The target was a DUF1573 domain-containing protein from Lutibacter; the sequence used may represent a single domain of it. Its binding site consisted of short stretches of strand and adjoining loops, bearing lysine, arginine and small polar side chains.

Target sequence: MKKQILFSIALFTLIFTACEKKASAKINTTNIETAKERDAKLSLGAPIIEFDQKEYDFGTVTEGEKVQGVFKVTNSGKVDLIITSVKPSCGCTTPEYTKEAIAPGATGEIKFEFNSANRVGKQNKSITVKSNAEKNTEVIRLKGTVIAKS

Starting design, a helical minibinder of 69 residues: SYYEAQSYFQNLFDEEPEEGARRFLRAIRNAPSKKEREDYLKVLGQAAKDHAKYPDVLALIFQVYREAQ

Structure prediction before any mutation:
Amino acid sequence: MKKQILFSIALFTLIFTACEKKASAKINTTNIETAKERDAKLSLGAPIIEFDQKEYDFGTVTEGEKVQGVFKVTNSGKVDLIITSVKPSCGCTTPEYTKEAIAPGATGEIKFEFNSANRVGKQNKSITVKSNAEKNTEVIRLKGTVIAKS
Amino acid sequence: SYYEAQSYFQNLFDEEPEEGARRFLRAIRNAPSKKEREDYLKVLGQAAKDHAKYPDVLALIFQVYREAQ
Repeated sequence: MKKQILFSIALFTLIFTACEKKASAKINTTNIETAKERDAKLSLGAPIIEFDQKEYDFGTVTEGEKVQGVFKVTNSGKVDLIITSVKPSCGCTTPEYTKEAIAPGATGEIKFEFNSANRVGKQNKSITVKSNAEKNTEVIRLKGTVIAKS
Repeated sequence: SYYEAQSYFQNLFDEEPEEGARRFLRAIRNAPSKKEREDYLKVLGQAAKDHAKYPDVLALIFQVYREAQ
């Protein structure tokens, strides 16, 4: 009678240990680890988009010059930032931007080329930036003066 | 000056196209000379080129052309 009780106690202990190992083994896939990380990041809210500057002052250029510049974009949130679109207010500006996800604390770029041809005078051009950030629409600006060719 | 008027309307068509269209139409209707009217039409033509990929703004520009006739 005592030997059967001890055997039964040992069998319950082994079953309990096996359940823990089995549960641990089921959790150890890379996809499960990525899903748990994603769930924790979602509980931390949306990414936060920050610009190094929201106005780029190109100073003074002569009509016909092309102006190139960069806005640096930092994700100060805890979830990956994705820039979904960058749209200038006119075809006078050609943008390029980081297409890849911008990890928390990482920096991406919005590059631009402004064509000053036929645009003599003061310039103030908007660029609308859309993303998955909490504030999903941001406006950045190019400003400066274009002088006529002599 | 002409360049000040040009940049004024270019900035309006870029940033506030509906207001730009209203103010532009008023300005071109009140143009005191054929030369000034021709200069306004050049500004409007450049605005159409600048917004070739912006169909809502193009529609406003074409409406201004029609109403200025």

The site mainly comprised target residues Lys87 to Cys92 and Asn118 to Lys125, which the binder faced with helix 1, helix 3 and the following loop. None of these binders was made or assayed, and all structures and binding effects were predicted. Each round mutated the best design so far and was judged against it.

In round 1, with Glu15Asp and Lys42Arg, the modelled complex seemed more loosely bound, and both mutations were dropped. Glu15, on helix 1, had hydrogen-bonded to target Ser89 and Ser126 and formed a salt bridge with target Arg141, whereas Lys42, on helix 3, had made no lasting contact. The variant could not be placed reliably. Aspartate's shorter reach was a plausible cause, but the mutations were not separated.

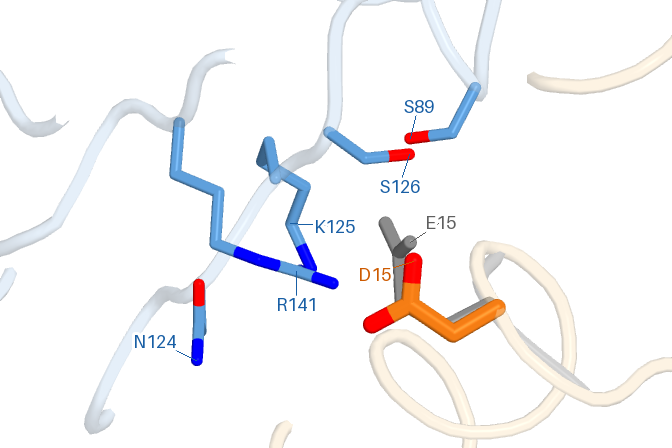
Glu15Asp overlaid on the earlier pose, with the old side chain in gray, the new one in orange, and target Ser89, Lys125, Ser126 and Arg141 in blue. These views use one predicted model apiece and draw its polar contacts as dashes; the description keeps to bonds found in a majority of the models.

In round 2, swapping in Asn11Leu and Gln46Lys gave a much weaker predicted binder, which had no dependable pose and was discarded. Asn11, on helix 1, had hydrogen-bonded to target Lys125 and the Lys122 backbone, bonds a leucine side chain cannot make. Gln46, on helix 3, had rested against target Asn118, and lysine there added positive charge near a basic site. Either change may have contributed.

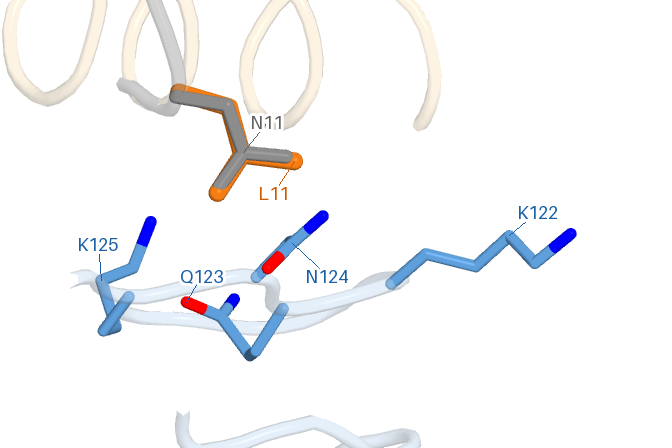
Asn11Leu overlaid on the earlier pose, beside target Lys122 to Lys125.

In round 3, with Tyr3Ala and Gln10Met in helix 1, the binder was predicted to hold the target more firmly, and both mutations were carried forward. Ala3 gave up the tyrosine's packing against target Val120 and Ala148. Met10 lost the glutamine's hydrogen bond to the target Asn118 backbone but still lay against Arg119, whose aliphatic stem can suit a nonpolar partner. Binder Ser7 shifted from target Gly121 to Arg119 and Val120, bonding to the Val120 backbone, while binder Asn11 lost its bond to target Lys122. The helix may have settled more favorably, although neither mutation could be credited alone.

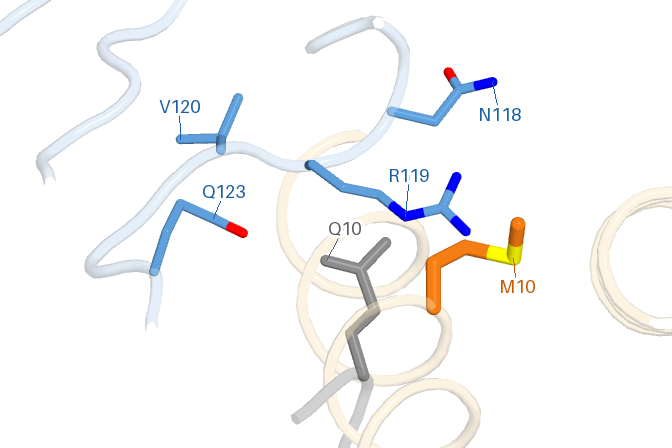
Gln10Met beside target Asn118, Arg119, Val120 and Gln123.

In round 4, the binder edited by Asp14Gln was expected to bind far less strongly, so Asp14 stayed. This helix 1 aspartate had formed salt bridges with target Arg119 and Lys125 and touched Cys90. The longer, neutral glutamine yielded no trustworthy pose, suggesting that a carboxylate between these basic residues anchored the helix.

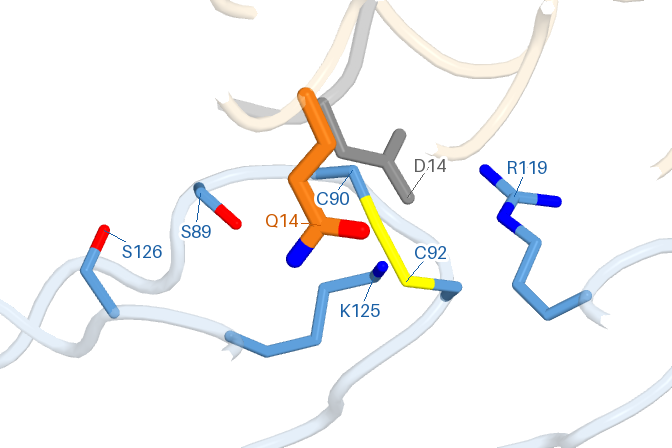
Asp14Gln overlaid on the earlier pose, near target Cys90, Arg119 and Lys125.

The Gln46Leu variant of round 5, modelled in complex with the target, was seemingly a weaker binder and was set aside. Leucine packed against target Asn118, which the glutamine by then only grazed. However, binder Ser7 lost its packing against target Arg119 and Val120, and binder Asn11 lost a bond to the Val120 backbone. Closer contact on helix 3 apparently came at the expense of helix 1.

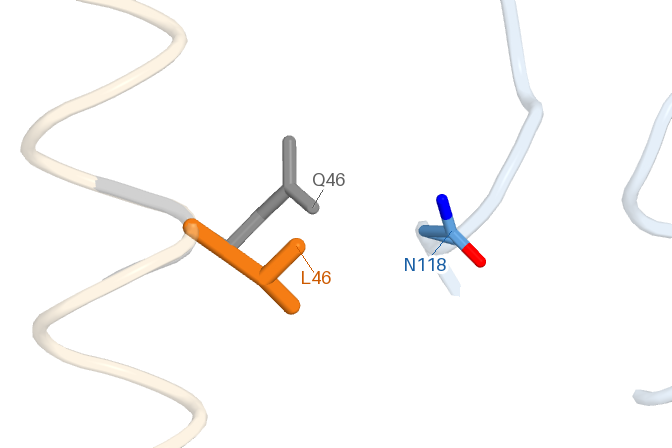
Gln46Leu beside target Asn118, with the previous binder overlaid on the new pose.

Round 6 introduced Tyr54His: a better binder by prediction, and the new best design so far. In the loop after helix 3, tyrosine had lain along target Lys87 to Cys90 and hydrogen-bonded to the backbone of Pro88 and Cys90. Histidine retained the packing against Lys87 and Ser89 and the Pro88 bond, and binder Glu15 gained contact with target Asn124. The smaller ring may have fitted more easily, but the contacts did not clearly explain the gain.

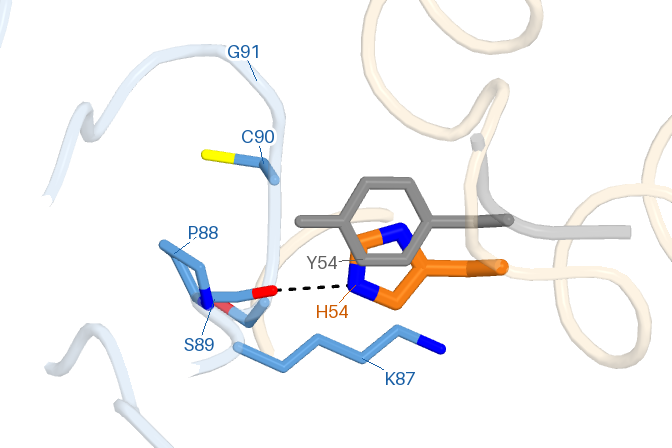
Tyr54His alongside target Lys87 to Gly91.

In round 7, with His51Tyr, the computed complex seemed much more loosely bound, and His51 was retained. On helix 3, both rings touched target Cys90, but only histidine bonded to the Ser89 backbone. The backbone bond between binder Asp50 and target Gly91 also disappeared, as did the bond from binder Asn11 to target Val120. The larger ring probably displaced the binder.

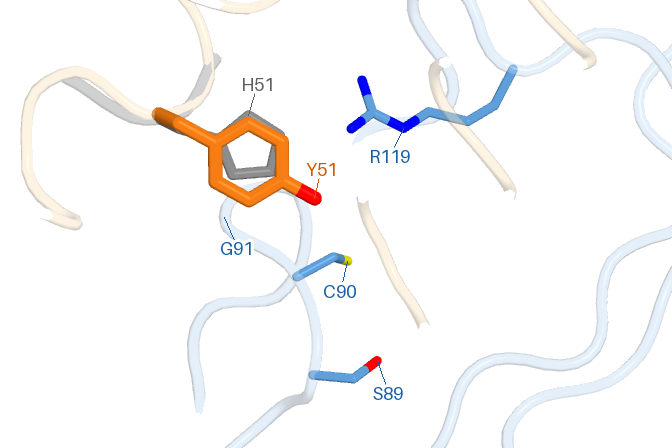
His51Tyr near target Ser89, Cys90, Gly91 and Arg119, with the previous binder overlaid on the new pose.

In round 8, swapping in Glu15Arg left a far weaker predicted binder, which was rejected. Glu15 had by then formed a salt bridge with target Lys125 and a hydrogen bond to the Asn124 backbone. No reliable pose emerged with arginine, consistent with repulsion from that lysine.

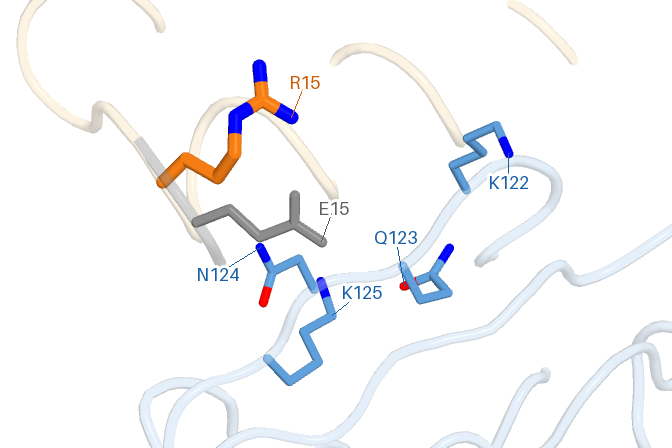
Glu15Arg beside target Lys122 to Lys125.

In round 9, with Gln6Ser and Arg26Glu, the modelled binder held the target less firmly, and neither mutation was kept. Gln6, on helix 1, had packed against target Asn118, which serine scarcely reached. Binder Glu15 also lost its packing against target Asn124, and the binder Lys53 backbone its bond to target Lys87. Position 26, on helix 2, made no persistent contact in either form, so the shorter residue at position 6 seemed the likelier cause, though the charge reversal could not be excluded.

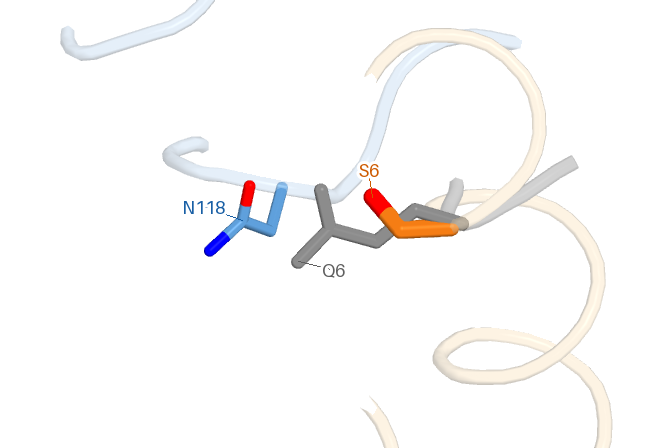
Gln6Ser beside target Asn118.

In round 10, the binder carrying Asn11Asp was expected to bind much less strongly and was not pursued. Asn11 had rested on target Arg119 and hydrogen-bonded to Gln123, Lys125 and the Val120 backbone. Aspartate, similar in size but lacking the amide's hydrogen-bond donor, gave no settled pose. Even on this basic surface, donating a bond here appeared to matter more than adding negative charge.

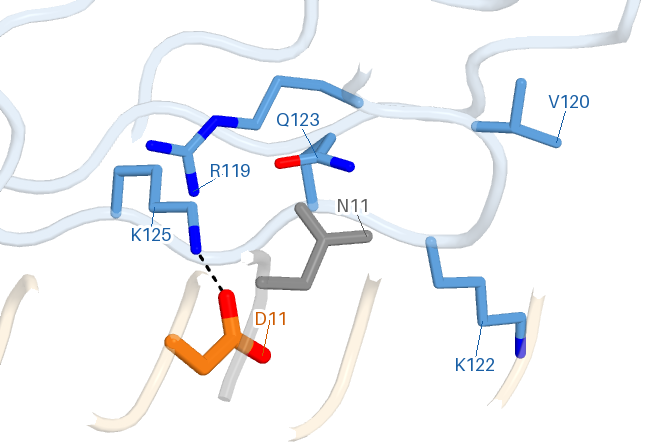
Asn11Asp among target Arg119, Val120, Gln123 and Lys125.

The round 11 variant, with Gln6Asn and Glu15His, was seemingly a far weaker binder when modelled, and was dropped. Its position on the target was uncertain. Asparagine shortened the side chain that had met target Asn118, and histidine removed the charge paired with target Lys125; both losses may have mattered.

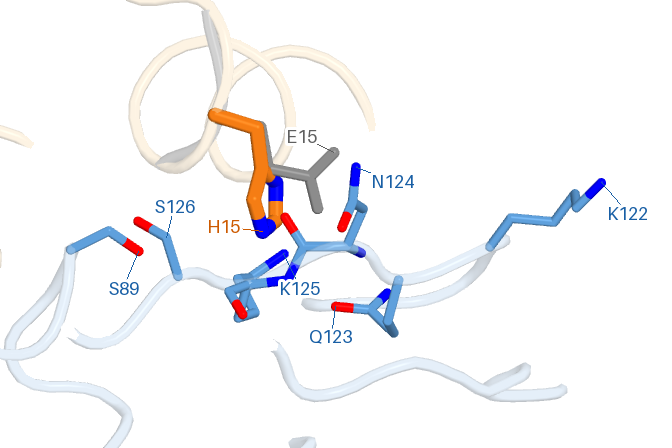
Glu15His overlaid on the earlier pose, near target Ser89, Asn124 and Lys125.

Round 12 combined Gln6Leu and Met10Leu: a better predicted binder, which became the best design so far. Leu6 packed against target Asn118 and Leu10 against target Arg119, as their predecessors had, so the contacts did not account for the improvement. Leucine favors helices and may have covered these side chains more snugly, but the individual contributions were unresolved.

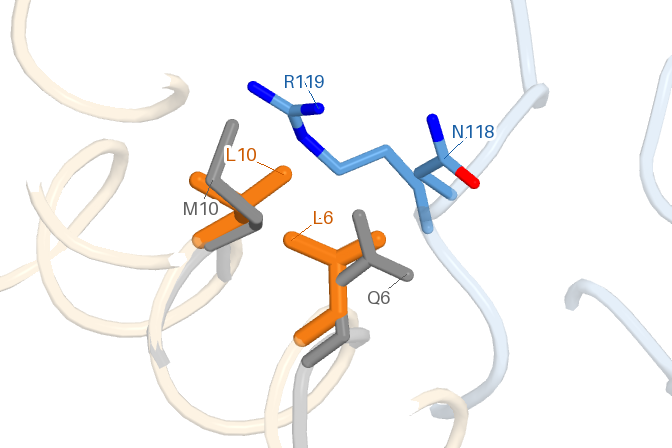
Gln6Leu and Met10Leu beside target Asn118 and Arg119.

In round 13, with Ser7Asn and Lys53Asn, the modelled complex seemed far more loosely bound, and the pair was discarded. Asn7 kept the serine's contacts with target Val120 but lost its bond to the Asn118 backbone and its packing against Arg119. Binder Asn11 lost contact with target Arg119, Val120 and Gln123, and loop residue 53 lost its backbone bond to target Lys87. New bonds from binder Glu15 to target Ser126 suggested a shifted helix, perhaps because position 7 had little spare room.

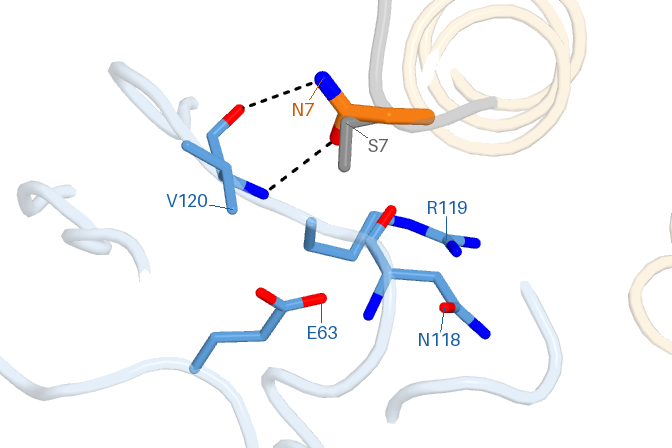
Ser7Asn among target Glu63, Asn118, Arg119 and Val120.

In round 14, swapping Glu15Arg into the updated design again gave a much weaker predicted binder, and Glu15 remained. The glutamate had still been paired with target Lys125, and the variant again lacked a credible pose, supporting a preference for negative charge here.

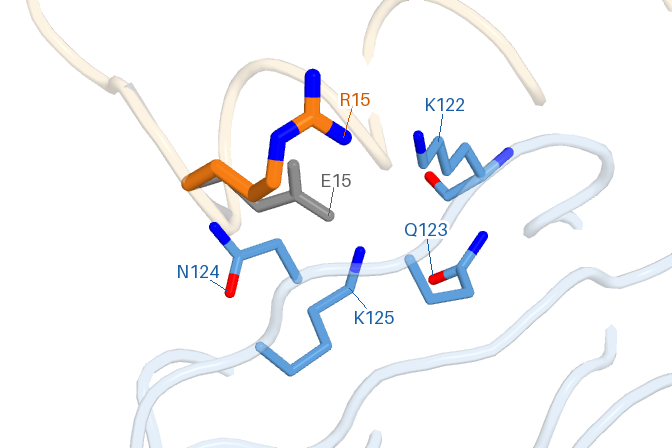
Glu15Arg overlaid on the earlier pose, beside target Lys122 to Lys125.

In round 15, with Leu6Ala and His54Met, the binder was computed to hold the target far less firmly, and neither mutation was adopted. Ala6 only brushed target Asn118. Met54 lay against target Pro88, Ser89 and Cys90 but lacked the histidine's Pro88 backbone bond and Lys87 contact. Binder Ser7 and Asn11 left target Arg119, while binder Glu15 gained bonds to target Ser89 and Ser126. Weaker contacts at the edges may have let the binder slide.

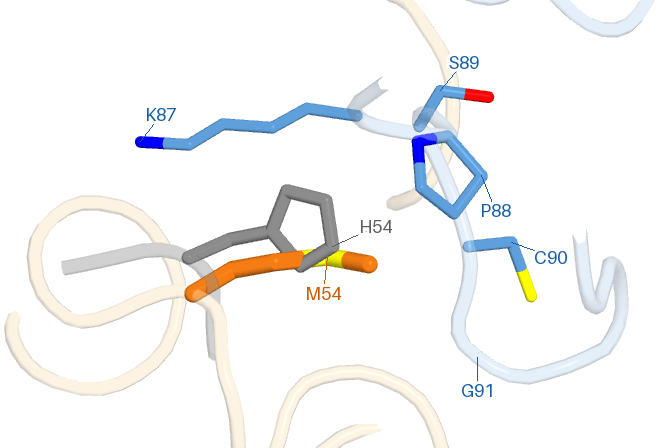
His54Met alongside target Lys87 to Gly91.

In round 16, the binder edited by Leu6Asp and Glu15Asp was expected to bind much less strongly and was rejected. Asp6 lost the leucine's contact with target Asn118. Asp15 preserved the salt bridge to target Lys125, but not the glutamate's packing or its bond to the Asn124 backbone. New bonds from binder Ser7 and His51 to the target backbone evidently did not compensate. Charge alone seemed a poor substitute for reach and packing.

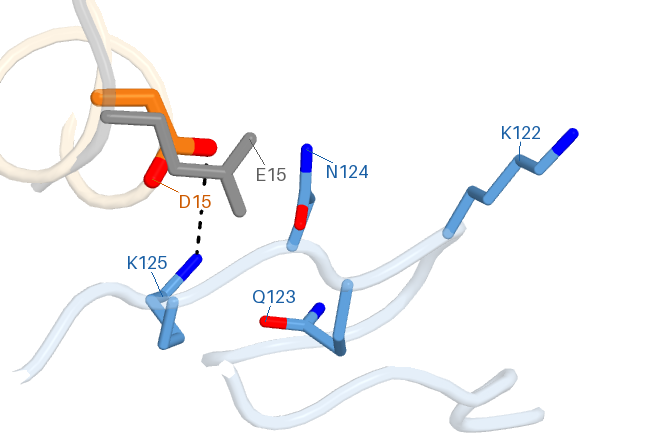
Glu15Asp beside target Lys122 to Lys125.

The Asp14Ile and Glu15Tyr variant of round 17 appeared in the model to be a far weaker binder and was not kept. It could not be positioned with confidence, probably because bulky, uncharged side chains had replaced the carboxylates that engaged target Arg119 and Lys125.

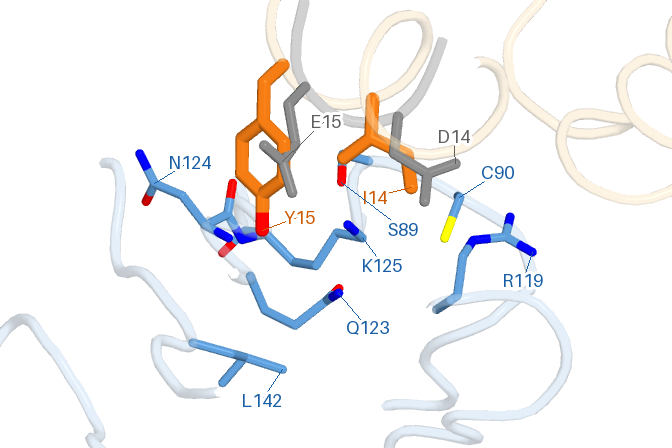
Asp14Ile and Glu15Tyr overlaid on the earlier pose, near target Cys90, Arg119, Asn124 and Lys125.

Round 18 paired Ser7Gly with Leu10Gln: a much worse predicted binder, which had no well-defined pose and was dropped. Glycine removed the side chain that had nestled against target Asn118 to Val120 and may have destabilized helix 1. Glutamine returned a polar group to the position covering target Arg119. Their effects were not separable.

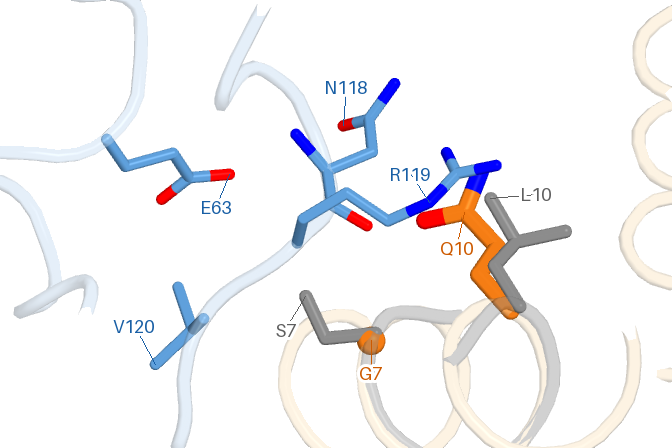
Ser7Gly and Leu10Gln overlaid on the earlier pose, near target Glu63, Asn118, Arg119 and Val120.

The best design overall came from round 12. It differed from the start by Tyr3Ala, Gln6Leu, Gln10Leu and Tyr54His, and was predicted to bind far better, through a confidently modelled interface.

Final sequence: SYAEALSYFLNLFDEEPEEGARRFLRAIRNAPSKKEREDYLKVLGQAAKDHAKHPDVLALIFQVYREAQ

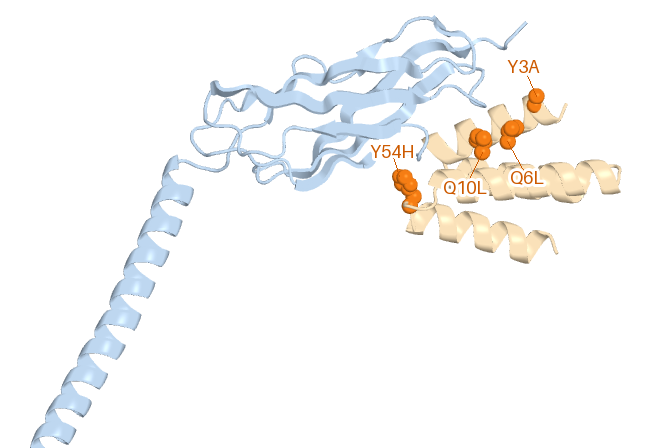
The whole final complex, with the target in pale blue, the binder in pale orange and the side chains that differ from the start as orange spheres.

Overall, the predictions favored a binder whose helix 1 met the target's positive charges with Asp14, bridging target Arg119 and Lys125, and Glu15, reaching target Lys125 and the Asn124 backbone. They also favored a small hydroxyl at binder position 7, a neutral amide at 11, and leucines at 6 and 10 against target Asn118 and Arg119, although positions 6, 7 and 10 were only changed in paired mutations. Tyr3 was dispensable. Along target Lys87 to Gly91, the preferred binder had histidines at 51 and 54 and made backbone bonds through Lys53 and Asp50, the latter also pairing with target Arg119. The predictions argued against neutralizing Asp14, reversing the charge of Glu15, placing an acid at 11, leucine at 46 or tyrosine at 51 and, less conclusively, shortening the side chains at 6 and 15.